# An antibody Fv against Pseudomonas ribosome modulation factor

A leucine near the end of a helix sat in the middle of this site, offering a hydrophobic surface beside an aspartate, a glycine and a lysine. A proline-rich loop and a helix bearing glutamines lay within reach of the same antibody. The target was ribosome modulation factor from Pseudomonas, and the binder was an Fv made of a heavy (VH) and a light (VL) variable domain.

Target sequence: MAVDLPIPAPSGFDCWNRSLQGAFKKGVLAFLDGKPVSDCPYRDKRKDDGRLSWSRSYITAWHSGYQHCQRQQEAASE

Starting Fv: VH: DVQLQESGPSLVKPSQTLSLTCSVTGDPIRYERWSWIRKFPGNRLEYMGYVDSSGYASYNPSLKSRISITRDTSKNQYYLDLNSVTTEDTATYYCANFGGSYWGQGTLVTVSA VL: DIVLTQSPATLSVTPGNSVSLSCRASQSIYAFLHWYQQKSHESPRLLIKAGNILQSGIPSRFSGSGSGTDFTLSINSVETEDFGMYFCQQILSSLFTFGGGTKLEIK

Co-folded model of the target and the binder:
């Protein structure tokens, strides 16, 4: 089941990994709270061999949610 | 823990400028959005406007010609200036973060000759 | 401008009973709606964010539902500390309009 959003979902959202949907929603809610982008709870972690981990996908999803909500609010205020 | 506190005069004469300060503790104001809201006698709430992380302010159109919301990030304060007040501006004034989860306790400002 | 109409203006209830408070928007606001409680001589207190998200520290007897134009705040088993004013606020446009409020009072 897709994560419930307070805004219209972006195209293809229903097909995203449930955890990425959750990260996106957290970004939406952070924007509505007036929080800065530095409020992102996800950190870029390296694997034991220095390779990037799954955390970058969560960071990207969070920022996408934040920006998507901002664009919806800006469009409504035009 | 974030706390907001309004300060300023409780009595202002008609035609003067109402000036209020919101002092914020527990978090820097620089990166967030911060609001002024007022409550009239009779329990009507009015959103007055906010200032954003770039210092840009957005105002209620009914107040646009006489309102200014500014900030001083070095003092961790933001401000309301409302020009040319009348008795209809008598209200309790609140500062709050944009999301509405933190509010000051409010300050009653009476506009009277 | 987005107008929020709250009904009823006053709602009398015996403690222990459940109530529903209505907020209707003049146009769709998706779920860009907050609910606040304000008791006499206190600041507004955020209860529900974004239509249905219960805020930390708010009792679970409070819940929000609805999207688009019709929103409901529900209070299951009203307690004496729940009496006071309830406001909805739209947060979609920069004006961020409040509803006129519903007074919840003891029957």
């Amino acid at each position: 089941m897709a994560v419930d959003l307070p805004i219209p979902a972006p195209s293809g959202f229903d097909c995203w990994n449930r955890s990425l949907q959750g990260a996106f929603k957290k970004g939406v809610l952070a924007f509505l709270d007036g929080k800065p982008v530095s409020d992102c709870p996800y950190r870029d972690k390296r694997k034991d061999d220095g390779r990037l981990s799954w955390s970058r996908s969560y960071i990207t999803a969070w920022h996408s949610g934040y920006q998507h909500c901002q664009r919806q609010q800006e469009a409504a205020s035009e | 823990d974030v706390q907001l506190q309004e300060s300023g005069p409780s009595l202002v004469k008609p035609s003067q400028t109402l000036s209020l300060t919101c002092s914020v503790t527990g978090d820097p104001i620089r990166y967030e959005r911060w609001s002024w809201i007022r409550k009239f006698p009779g329990n009507r709430l009015e959103y007055m406007g906010y200032v954003d992380s770039s210092g840009y302010a957005s105002y209620n159109p009914s107040l646009k010609s006489r309102i200014s919301i500014t900030r001083d990030t070095s003092k961790n304060q933001y401000y309301l200036d409302l020009n040319s007040v009348t008795t209809e501006d008598t209200a309790t004034y609140y500062c709050a973060n944009f999301g509405g989860s933190y509010w000051g306790q409010g300050t009653l400002v009476t506009v009277s000759a | 401008d987005i107008v929020l109409t709250q009904s009823p203006a006053t709602l009398s209830v015996t403690p222990g009973n459940s109530v529903s408070l209505s907020c209707r928007a003049s146009q769709s606001i998706y779920a860009f709606l907050h609910w606040y409680q304000q008791k006499s001589h206190e600041s507004p207190r955020l209860l529900i964010k974004a239509g249905n998200i219960l805020q930390s520290g708010i009792p679970s007897r409070f819940s929000g539902s609805g999207s688009g134009t019709d929103f409901t705040l529900s209070i299951n088993s009203v307690e004496t500390e729940d009496f006071g004013m309830y406001f909805c606020q739209q947060i979609l446009s920069s004006l961020f309009t409040f509803g006129g409020g519903t007074k919840l009072e003891i029957k």

Every structure and outcome here was computed, so each reflects a model's picture of the interface and none is a laboratory measurement. Residues are numbered sequentially along each chain, without an antibody numbering scheme. Each candidate was made from, and compared with, the best design so far, called the parent.

## The heavy-chain loops at the central helix

In our computational screen, VH F98->Y was predicted to strengthen binding. The CDR-H3 phenylalanine had rested against target L32 and G34. Tyrosine kept the G34 contact and formed a hydrogen bond with target Q73, although a backbone bond between VH G99 and target D33 dropped out of this model. The added hydroxyl probably helped by letting a ring of similar size reach a polar partner. This candidate became the parent.

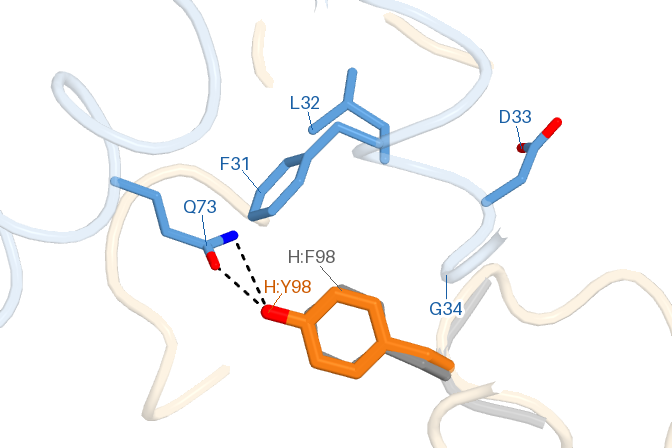
VH F98->Y near target F31, L32, D33, G34 and Q73, with the old side chain in gray, the new one in orange and target residues in blue. Each close-up shows one of several predicted models, with close polar atoms joined by dashes; the discussion ignores those that don't recur across predictions.

Combining VH R33->S with VL Y30->Q was expected to lower affinity sharply. The CDR-H1 arginine had lain against target F31 and G34 and hydrogen-bonded to the backbone of both, while the CDR-L1 tyrosine had covered target P8. The candidate could not be placed on the target with confidence, so there were no new contacts to read, and the loss could not be assigned to either mutation. The parent stayed.

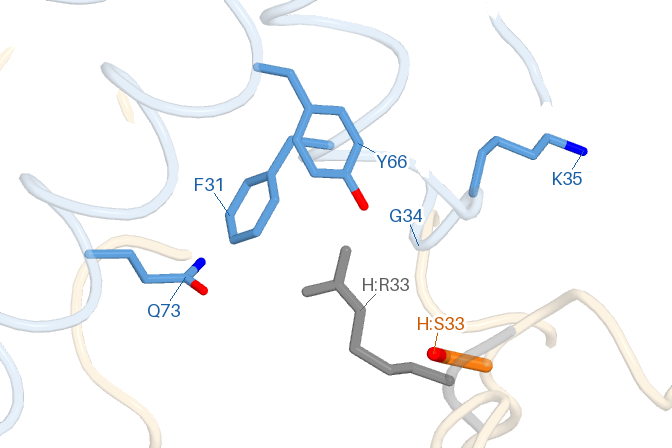
VH R33->S with target F31, G34, K35, Y66 and Q73.

## Contacts across CDR-L1, CDR-H1 and CDR-L3

VL A31->L appeared to impair modelled binding and was dropped. Like alanine, leucine at this CDR-L1 position touched target P6 and kept a backbone hydrogen bond to it. The larger side chain found no new partner, and VL N52 lost its hydrogen bond to target D4. Extra bulk may have disturbed the fit of the light chain against this loop.

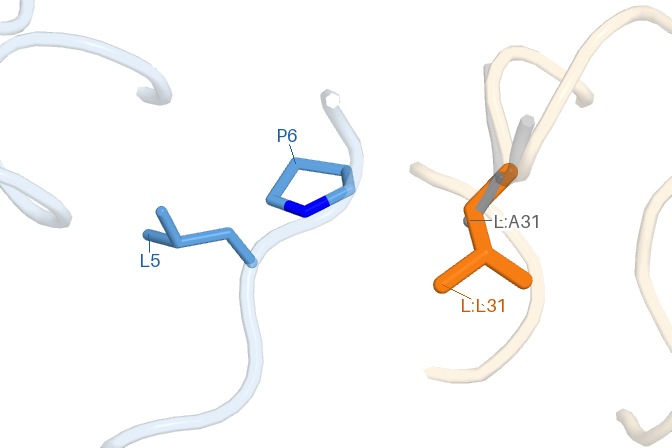
VL A31->L beside target L5 and P6.

In silico, the affinity of the VH R33->N variant fell far below the parent's. Again no reliable binding pose emerged, and this time the arginine was the only residue changed. Asparagine can donate hydrogen bonds, but it is short and uncharged. Like serine, it probably could not both lie along target F31 and reach its backbone. Arginine was retained.

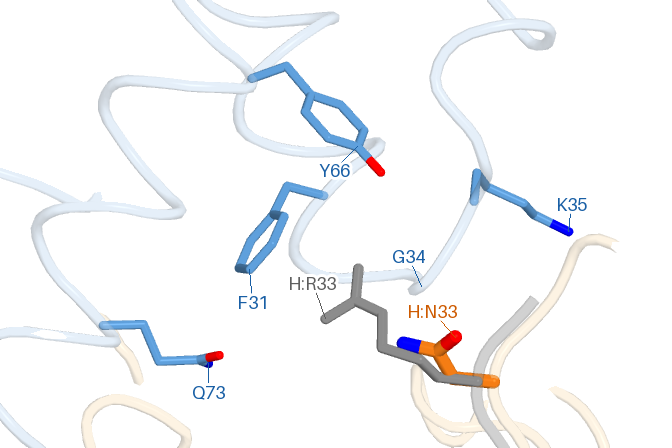
VH R33->N with target F31, G34, K35, Y66 and Q73.

VL L92->A was predicted to weaken binding greatly and was set aside. The CDR-L3 leucine had sat against target A76, whereas alanine only grazed Q72, Q73 and A76 on that helix. VL S93 picked up a contact with target A76, and the bond between VL N52 and target D4 disappeared. These modest shifts did not explain so large a drop.

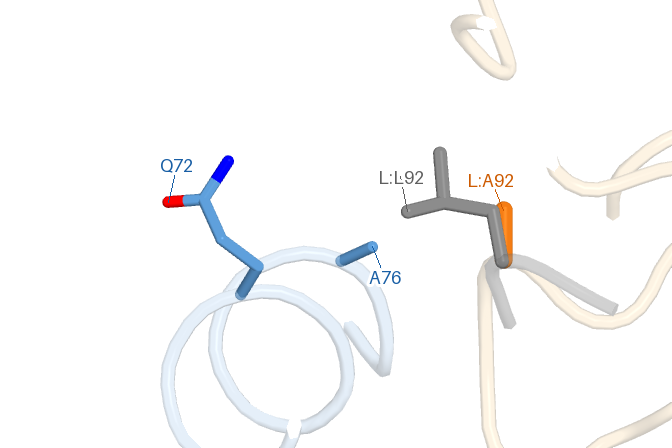
VL L92->A beside target Q72 and A76.

## The heavy chain around target D33 to P36

VH N97->R, in CDR-H3, was expected to reduce affinity for the target. Asparagine had only brushed target D33. An arginine might have paired with that acid, but the model put it near target K35, another positive charge. VH R33 also lost its backbone bond to target G34. Repulsion was a plausible cause, and the parent was kept.

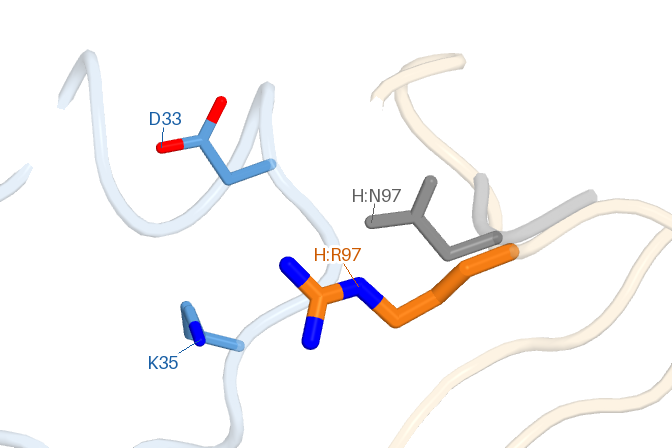
VH N97->R near target D33 and K35.

VH Y31->F appeared to have no real effect on predicted binding. Either ring rested on target P36, suggesting that the hydroxyl contributed little at this CDR-H1 position. With nothing gained, tyrosine stayed.

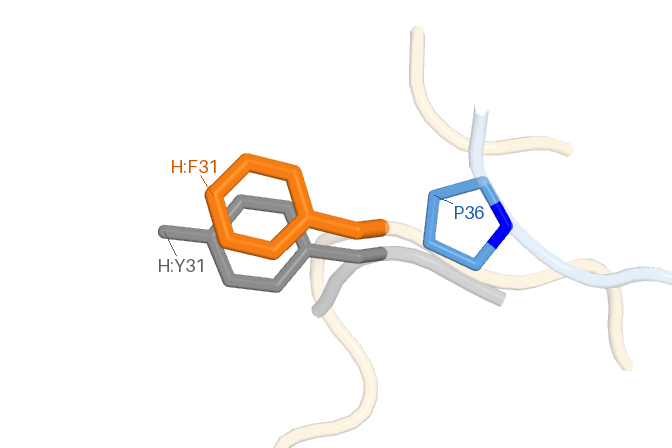
VH Y31->F beside target P36.

The computed affinity of the VH Y98->W variant declined relative to the parent. Tryptophan spread over target F31, L32, G34 and Q73, but it lacked tyrosine's hydrogen bond to Q73, and VH R33 lost its backbone bond to target G34. Broader packing apparently did not make up for those polar contacts. As with phenylalanine, an aromatic ring without the hydroxyl ranked below tyrosine, which was retained.

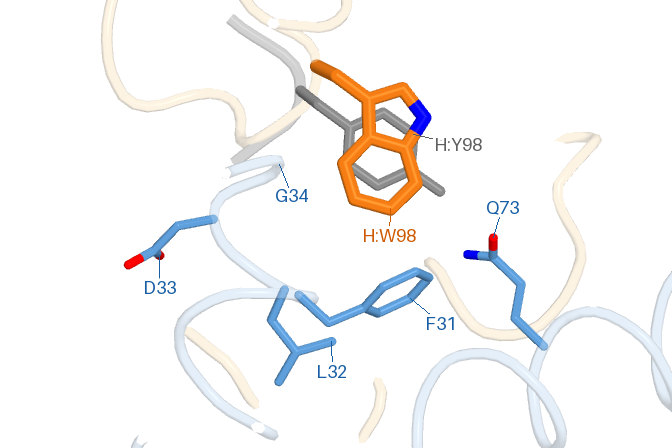
VH Y98->W with target F31, L32, D33, G34 and Q73.

## CDR-H1 and CDR-L1 beside the target's prolines

Together, VH E32->Y and VL A31->G were predicted to strengthen binding. The glutamate had formed a salt bridge with target K35, and tyrosine instead lay against K35 and P36. An aromatic face suits both a lysine's carbon chain and a proline ring, while exposed salt bridges often contribute little. In the light chain, glycine gave up alanine's packing on target P6 but preserved the backbone hydrogen bond. Neither mutation was tried alone, so the gain belonged to the pair, and both entered the new parent.

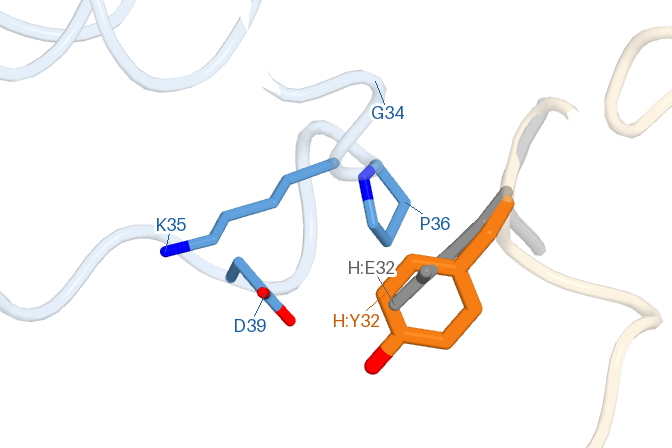
VH E32->Y with target G34, K35, P36 and D39.

VL F32->L was expected to raise affinity for the target. Phenylalanine had touched target I7, L32 and C69. Leucine kept I7 and L32 and exchanged C69 for P6. Elsewhere, VL S94 gained packing on target Q73 and a hydrogen bond to S77, while VH Y98 and VL F96 lost packing on target L32 and Q73, respectively. A smaller, branched side chain may have fitted this hydrophobic patch more comfortably than a flat ring. The mutation was carried forward.

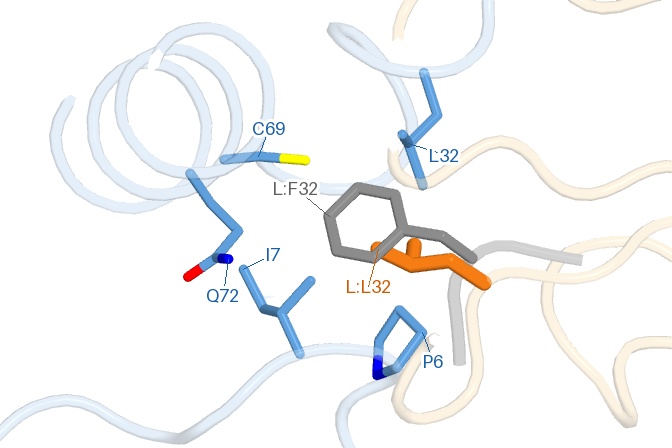
VL F32->L among target P6, I7, L32, C69 and Q72.

## CDR-L3 and the edge of CDR-H1

VL S93->T with VL S94->R appeared to leave modelled binding much as it was. Threonine settled against target A76, which serine had only skimmed. Arginine lay along target Q73 and S77 and kept the backbone bond to S77, but lost the serine's side-chain bond to it. VL I91 also lost its backbone bond to target Q73. Gains and losses may have cancelled, and neither mutation was adopted.

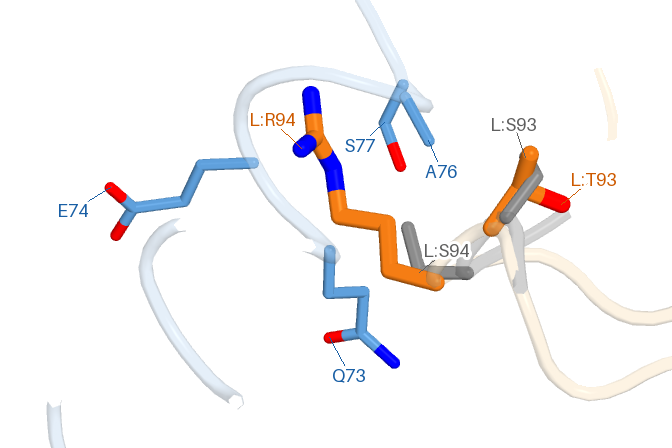
VL S93->T and VL S94->R beside target Q73, E74, A76 and S77.

In silico, the affinity of the VL I91->V variant was on par with the parent's. The shorter valine no longer reached target L32, but its backbone still bonded to target Q73. That bit of packing seemed dispensable, perhaps because VL L32 also covered the target leucine. The parent was unchanged.

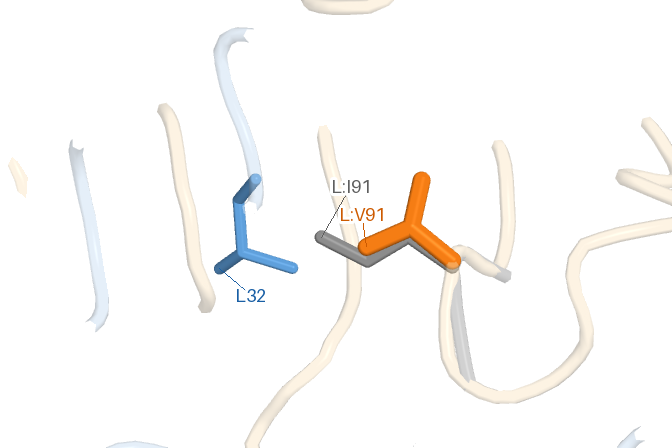
VL I91->V beside target L32.

The screen predicted that VH Y31->S would leave binding about the same. Serine still touched target P36, as tyrosine had. With VH Y32 now also lying on that proline, a ring at VH position 31 seemed unnecessary, though removing it brought no benefit and the mutation was not kept.

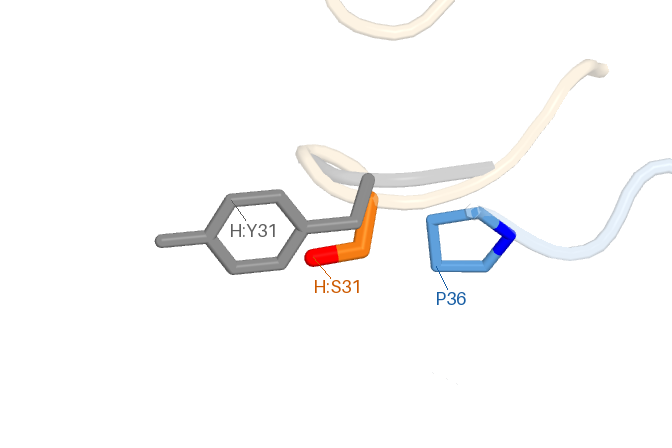
VH Y31->S next to target P36.

VL S93->T on its own was expected to leave affinity intact. Threonine turned serine's glancing contacts into packing on target A76 and S77, while VL I91 again lost its backbone bond to target Q73. That loss had now accompanied threonine with and without VL R94, suggesting a small trade within the loop. Serine remained.

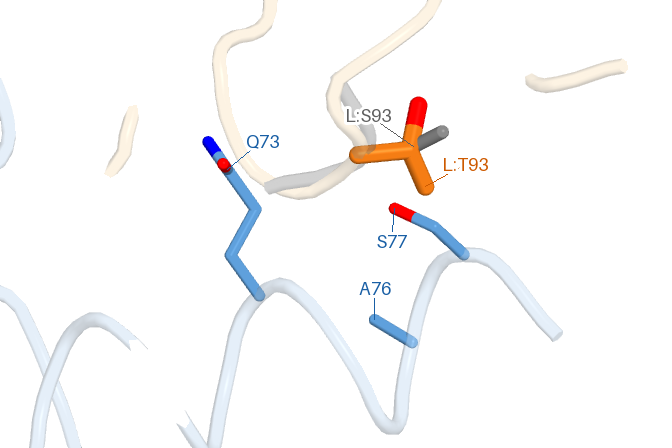
VL S93->T with target Q73, A76 and S77.

Pairing VH Y31->S with VL I91->V appeared to make little difference to computed binding. Serine now only grazed target G34, K35 and P36, and VH Y32 lost its packing on P36. Valine again fell short of target L32 while keeping the backbone bond to Q73. Both positions evidently tolerated trimming at once, but the parent stood.

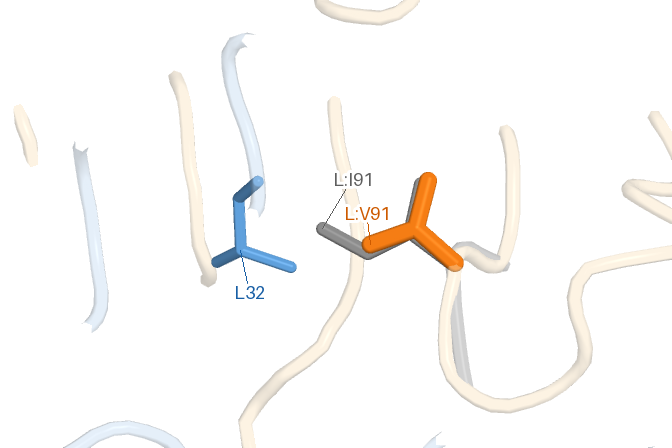
VL I91->V with target L32.

The modelled affinity of the VL L92->D variant was level with the parent's, and it was not adopted. Aspartate gave up leucine's packing on target A76 and only skirted Q72, Q73 and A76. Alanine had made similarly faint contacts and fared far worse, although in an earlier parent. The contacts did not explain the difference, and the result argued against a strict need for a hydrophobic residue here.

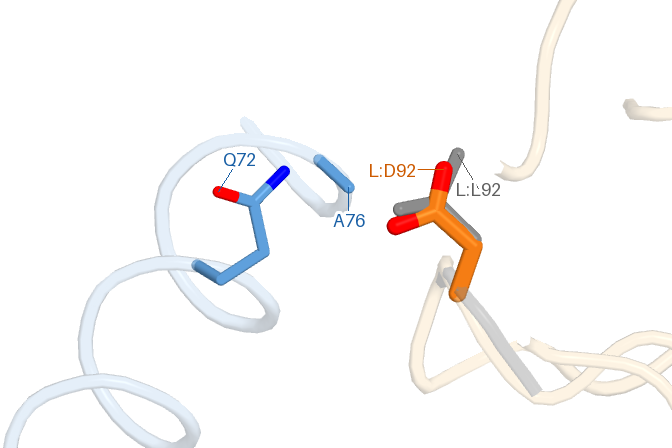
VL L92->D beside target Q72 and A76.

## The light chain between the target's loop and helices

VL L32->F combined with VL L92->R was predicted to weaken binding. The restored phenylalanine touched target I7, L32 and C69 and lost leucine's contact with P6. Arginine kept the packing on target A76 and added a hydrogen bond to the backbone of Q72. The decline agreed with the earlier preference for leucine at VL position 32, but the arginine's share could not be separated out. Both mutations were discarded.

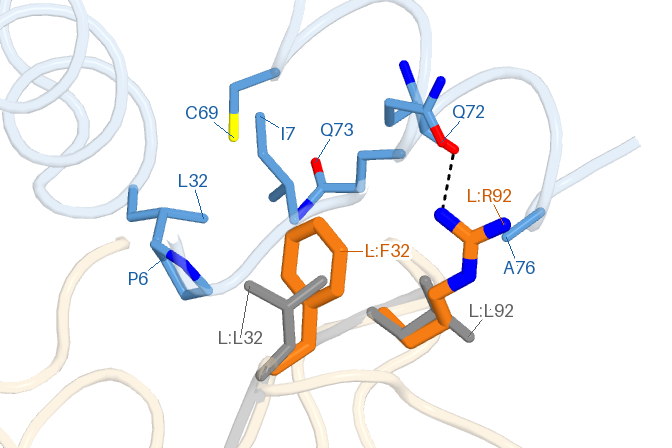
VL L32->F and VL L92->R with target P6, I7, L32, C69, Q72, Q73 and A76.

VL L32->V was expected to preserve affinity without improving it. Valine held on to target P6 and L32 but lost I7, which VL Y30 picked up, and VH Y98 regained contact with target L32. Neighbors seemed able to compensate for the shorter side chain. Leucine stayed.

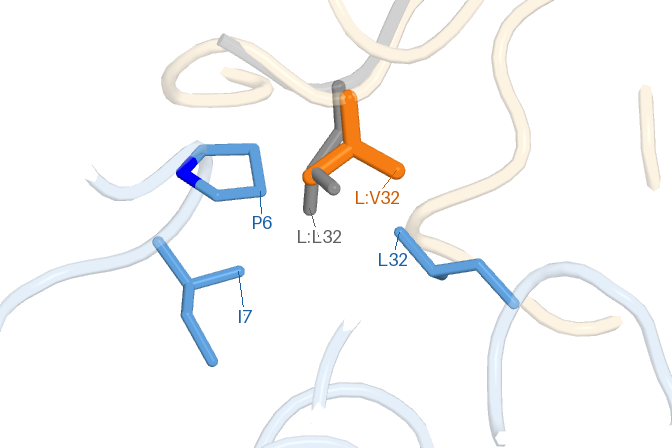
VL L32->V with target P6, I7 and L32.

## The whole interface

The best design carried VH E32->Y, VH F98->Y, VL A31->G and VL F32->L. It was predicted to bind far better than the starting Fv, with a confidently modelled interface.

Final Fv: VH: DVQLQESGPSLVKPSQTLSLTCSVTGDPIRYYRWSWIRKFPGNRLEYMGYVDSSGYASYNPSLKSRISITRDTSKNQYYLDLNSVTTEDTATYYCANYGGSYWGQGTLVTVSA VL: DIVLTQSPATLSVTPGNSVSLSCRASQSIYGLLHWYQQKSHESPRLLIKAGNILQSGIPSRFSGSGSGTDFTLSINSVETEDFGMYFCQQILSSLFTFGGGTKLEIK

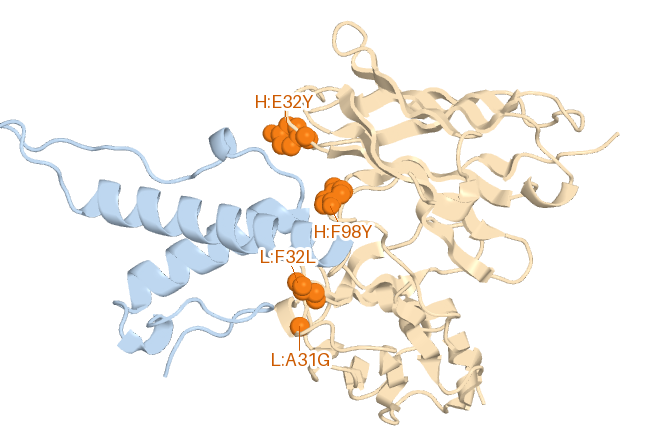
The final complex, with the target in pale blue, the binder in pale orange and side chains that differ from the start as orange spheres.

The predictions favored a long arginine at VH 33, lying on target F31 and bonding to its backbone, and a tyrosine at VH 98 that reached target Q73. At VL 32 they favored a branched aliphatic residue, leucine or valine, against target P6 and L32. Tyrosine at VH 32, over target K35 and P36, and glycine at VL 31, with its backbone bonded to target P6, were favored as a pair. The final model also had VL K49 in a salt bridge with target D33 and VL N52 bonded to target D4, though neither position was varied.

VH 31 and VL 91, 93 and 94 tolerated the substitutions tried, and VL 92 accepted aspartate as well as leucine. The predictions counted against shortening VH R33, placing a positive charge at VH 97 near target K35, adding bulk at VL 31 or VH 98, and, for reasons the contacts left unclear, using alanine at VL 92.